# Editing a nanobody against small, acid-soluble spore protein I

The target is small, acid-soluble spore protein I from Bacillus anthracis.

Target sequence: MSFNLRGAVLANVSGNTQDQLQETIVDAIQSGEEKMLPGLGVLFEVIWKNADENEKHEMLETLEQGLKK

Starting nanobody, numbered sequentially: EVQLVESGGGVVQPGGSLRLSCAASGFTFSSYVMYWYRQAAGIERELIAYINRNGATHYVDSVKGRFTISRDNSENTMYLQMNSLRAEDTGLYYCARTDHLLSPPGGYDSDFDHWGQGTLVTVSS

All structures and binding effects here are computed predictions, and experiments might show otherwise.

## T to A at position 57, G to P at 106, Y to R at 108

Binder T57 in CDR2 has no steady contact; in CDR3, G106 grazes target F3 and Y108 rests against target E34, K35 and P38. Replacing all three is predicted to be a probable loss for binding, so the starting nanobody remains the parent sequence. No reliable pose emerges. Arginine near target K35 may be repelled, or proline may strain the loop.

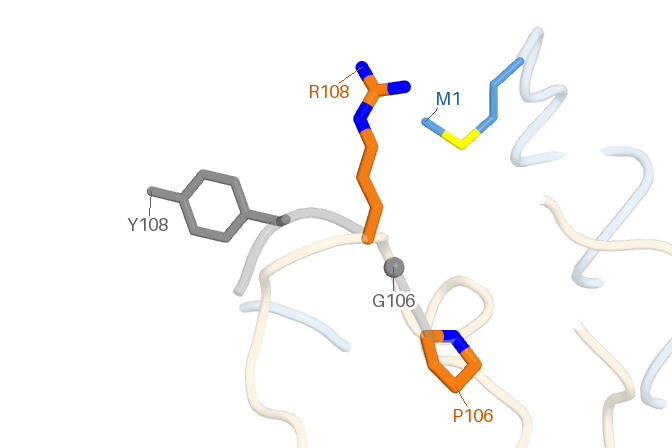
Y to R at position 108 and G to P at 106 near target M1, with the old binder overlaid on the new pose (old side chains gray, new orange, target blue). These views use one predicted model apiece and draw its polar contacts as dashes; the discussion ignores those that don't recur across predictions.

## V to P at position 33, A to V at 56, P to W at 104

Binder V33 in CDR1 touches target N12, A56 in CDR2 lacks a partner, and P104 in CDR3 meets target F3, L5, A8 and V9. With these edits, the binder is predicted to outperform the parent sequence, and all three carry forward.

W104 spans target L5, A8, V9 and G39, V56 reaches target S14, and P33 only brushes N12. Binder R53 gains a salt bridge to target E23. The broad indole plausibly covers the nonpolar helical surface better, though no edit is isolated.

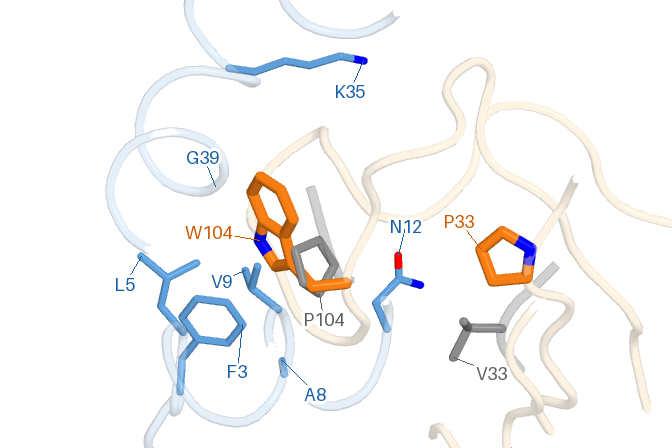
P to W at position 104 and V to P at 33, with target L5, A8, V9, N12 and G39.

## H to N at position 58, S to V at 103, G to S at 107

Binder S103 hydrogen-bonds to target N12 through backbone and side chain, while H58 and G107 lack steady contacts. These CDR2 and CDR3 edits weaken predicted binding and are dropped. V103 touches target M36 but loses both bonds to N12, a possible cause. N58 skims target A11, and S107 stays free.

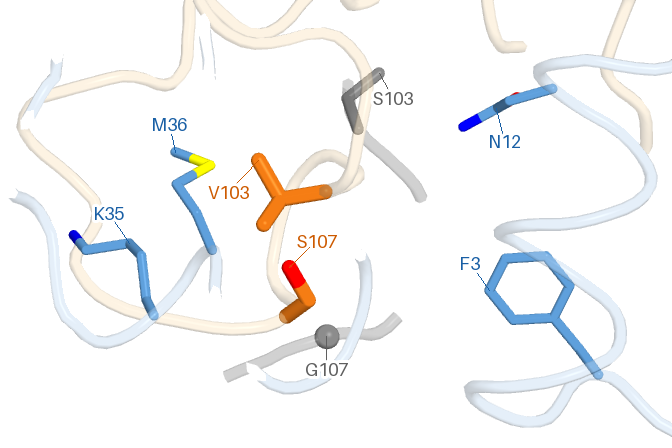
S to V at position 103 and G to S at 107, with target N12 and M36.

## S to F at position 103, G to T at 106, D to E at 111

Of these CDR3 residues, only S103 engages the target, at N12. In this variant, modelled recognition is intact, and the parent sequence stays. F103 keeps the backbone bond and T106 meets target F3, suggesting that the serine hydroxyl is dispensable.

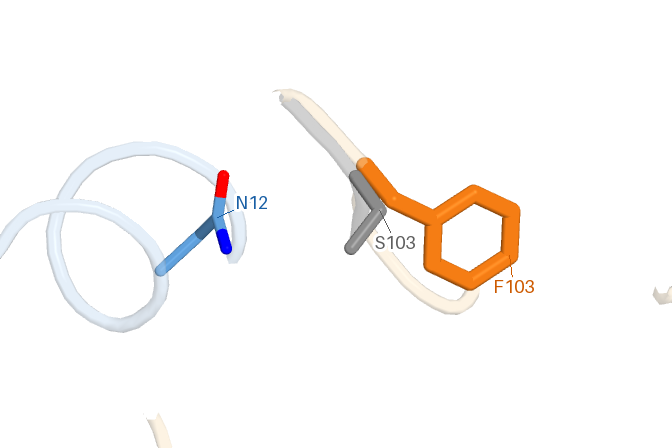
S to F at position 103 beside target N12.

## Y to W at position 50

Binder Y50 in CDR2 lies against target A11. Tryptophan here is computed to be binding-neutral and is not adopted. It contacts target M1 and F3 instead, apparently exchanging one nonpolar contact for others of similar value.

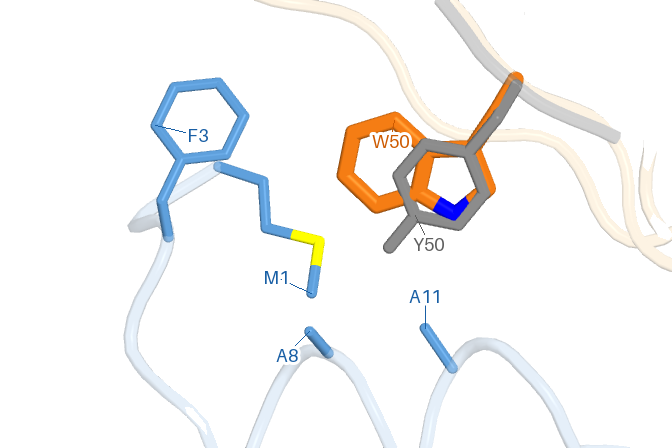
Y to W at position 50, with target M1, F3, A8 and A11.

## Y to W at position 50, H to V at 58, G to S at 106

Binder Y50 again starts against target A11, while H58 and G106 have no steady partners. Assessed together, the edits give a binder expected to outperform the parent sequence, and all are kept.

W50 meets target F3 and A8, V58 also reaches F3, and S106 remains free. Since tryptophan alone is neutral, the gain appears to need another edit, plausibly nonpolar valine against the phenyl ring.

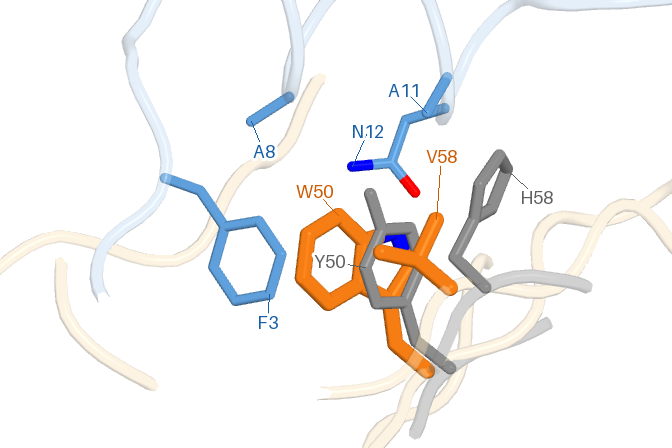
Y to W at position 50 and H to V at 58, with target F3, A8 and A11.

## Y to H at position 35, V to Q at 56, H to Y at 100

Binder Y35 grazes target N12, and V56 touches target S14. H100 hydrogen-bonds to target D27 and E33 and rests against S31 and M36. These edits across all three CDRs greatly weaken predicted binding and are discarded. No dependable pose remains. Tyrosine may not fit histidine's polar site, but the other edits could equally be responsible.

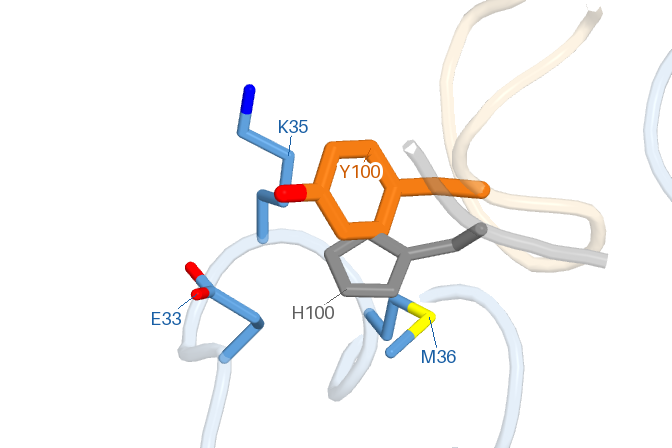
H to Y at position 100 near target E33, K35 and M36, with the old binder overlaid on the new pose.

## P to V at position 33, W to P at 104, S to G at 110

Binder P33 brushes target N12, W104 covers target L5, A8, V9, M36 and G39, and S110 in CDR3 is free. In this variant, predicted recognition is far poorer, so the parent sequence stands.

V33 and G110 engage no more than their predecessors, whereas P104 misses target M36 and G39. Binder H100 also loses its bonds to target D27 and E33. Removing the indole may therefore unsettle the surrounding loop.

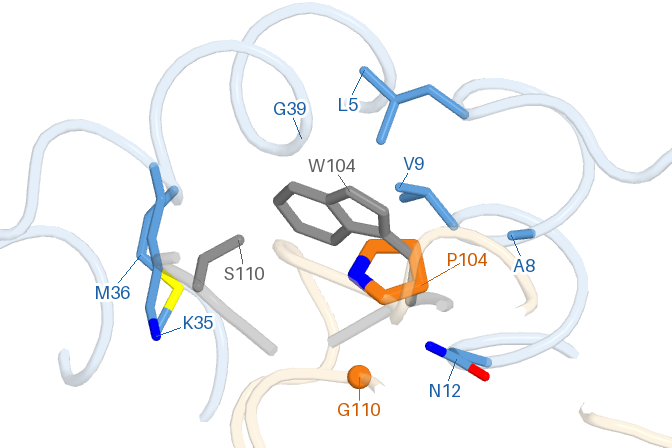
W to P at position 104 and S to G at 110, with target L5, A8, V9, M36 and G39.

## F to M at position 112

Binder F112 in CDR3 makes no lasting target contact. Methionine is a slight predicted gain for binding and carries forward. It has no steady partner either, so contacts do not explain the result.

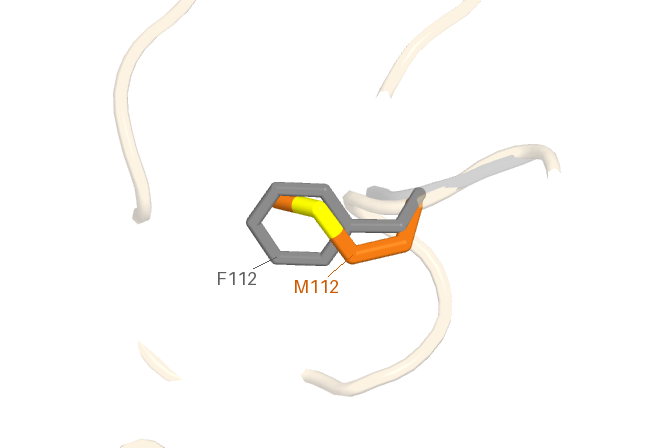
F to M at position 112, with no target residue close enough to draw.

## S to L at position 106

Binder S106 in CDR3 has no stable contact. With leucine there, the binder is predicted to perform like the parent sequence, which is retained. L106 reaches target N4, but a hydrocarbon against a polar amide probably offers little.

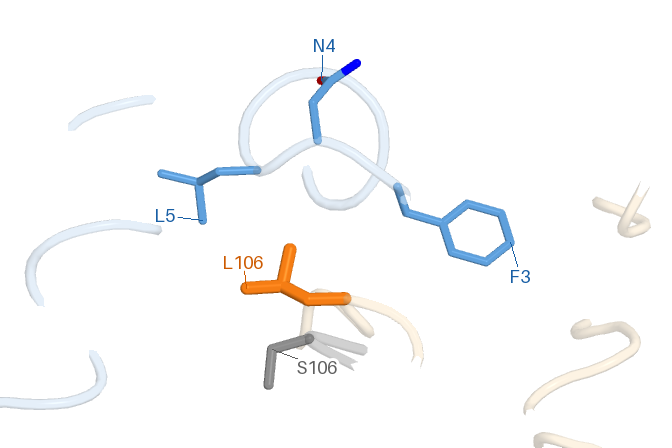
S to L at position 106, with target F3, N4 and L5.

## W to N at position 50

Binder W50 sits against target A8. This single CDR2 edit sharply weakens predicted binding and is rejected. No trustworthy pose is found. Because tyrosine and tryptophan perform alike, the position likely needs aromatic bulk that small, polar asparagine cannot supply.

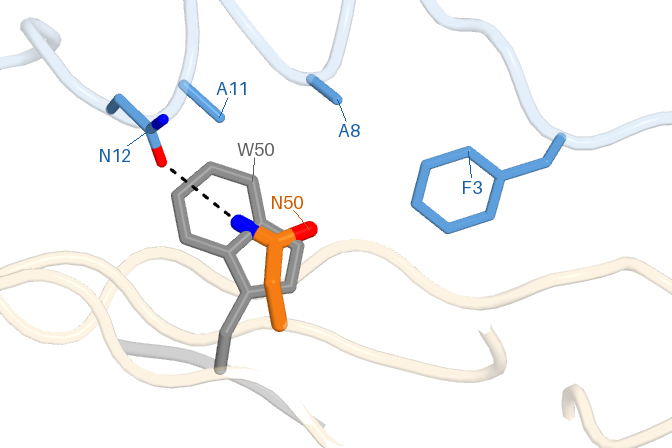
W to N at position 50, with target F3, A8, A11 and N12.

## V to N at position 58, S to V at 103, W to P at 104

Binder V58 touches target F3, the S103 backbone bonds to target N12, and W104 covers its nonpolar patch. In this design, computed recognition is much poorer, and no edit is kept.

N58 leaves F3 and only grazes target A11, while P104 retains just target L5. V103 keeps the backbone bond and adds target M36, so lost packing at 58 and 104 seems the likelier cause.

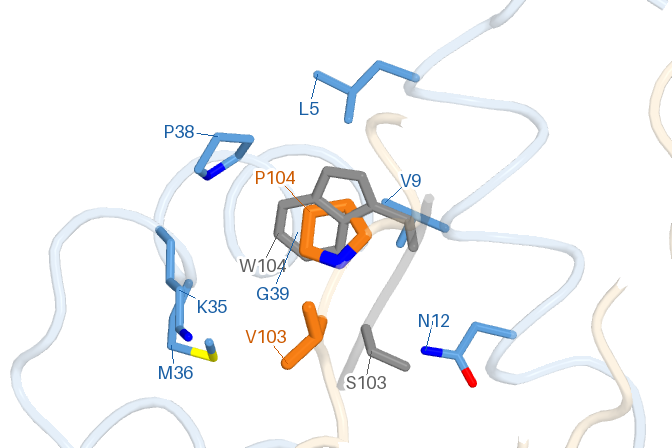
W to P at position 104 and S to V at 103, with target L5, V9, N12 and M36.

## W to H at position 50, N to D at 52, S to L at 103

Binder W50 contacts target A8, N52 in CDR2 hydrogen-bonds to the target backbone at A11, N12 and S14, and the S103 backbone bonds to N12. The combination is a large predicted loss for binding and is set aside.

Without a reliable pose, explanations are tentative. Aspartate cannot donate hydrogen bonds to backbone carbonyls as asparagine can, and histidine offers less nonpolar surface than tryptophan.

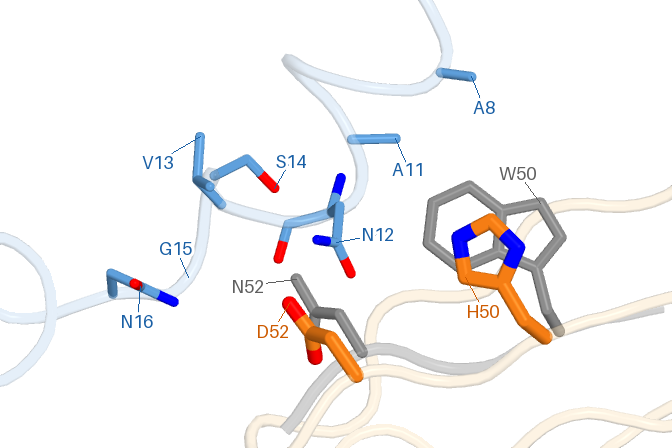
N to D at position 52 and W to H at 50 near target A8, A11, N12 and S14, with the old binder overlaid on the new pose.

## W to Y at position 50, L to P at 101, W to P at 104

Binder W50 meets target A8, and W104 covers its patch. L101 in CDR3 lies along target E23, T24 and D27, its backbone bonding to N12 and D27. So edited, the binder is predicted to underperform the parent sequence by far and does not replace it.

Y50 engages target F3, G7, A8 and A11, but P101 keeps only the N12 bond and P104 loses target M36 and G39. The binder's R53 salt bridge also disappears. Since tyrosine is tolerated earlier, the prolines are the likelier causes.

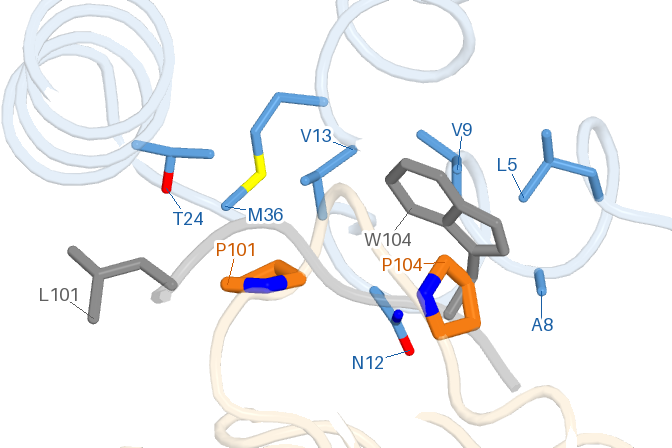
W to P at position 104 and L to P at 101, with target L5, V9, N12, T24 and M36.

## The best design and what the target favors

The best design is predicted to bind far better than the start, with moderate confidence in its interface. It carries V to P at position 33, Y to W at 50, A to V at 56, H to V at 58, P to W at 104, G to S at 106 and F to M at 112.

Final sequence: EVQLVESGGGVVQPGGSLRLSCAASGFTFSSYPMYWYRQAAGIERELIAWINRNGVTVYVDSVKGRFTISRDNSENTMYLQMNSLRAEDTGLYYCARTDHLLSWPSGYDSDMDHWGQGTLVTVSS

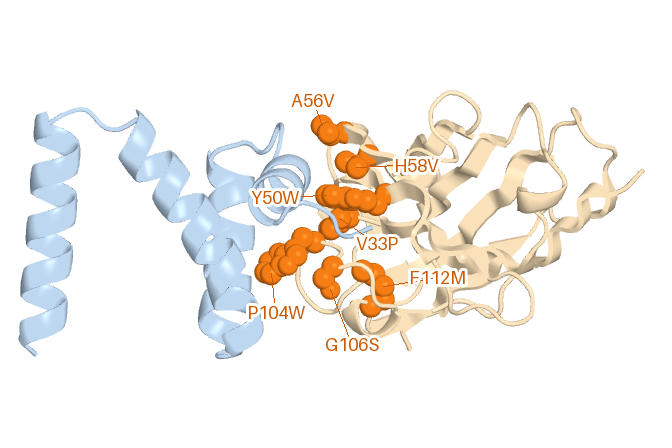
The final complex, with the target pale blue, the binder pale orange and side chains that differ from the start as orange spheres.

The predictions favor a large aromatic residue at binder position 50, beside target A8, and tryptophan at 104, across target L5, A8, V9, M36 and G39. Valines at 56 and 58 appear to suit target S14 and F3. Of these positions, only 50 is tested alone.

The favored models also keep a polar network: binder N52 to the target backbone, R53 to target E23, N54 to target N16 and Q20, and H100 to target D27 and E33. Binder L101 and L102 supply aliphatic packing along the target's helices. Position 103 seems to contribute mainly its backbone, and 106 accepts several side chains.

The predictions argue against a small polar residue at 50 and, on evidence from combined edits only, against proline at 101 or 104, asparagine at 58, and replacements that disrupt hydrogen bonding at 52 or 100.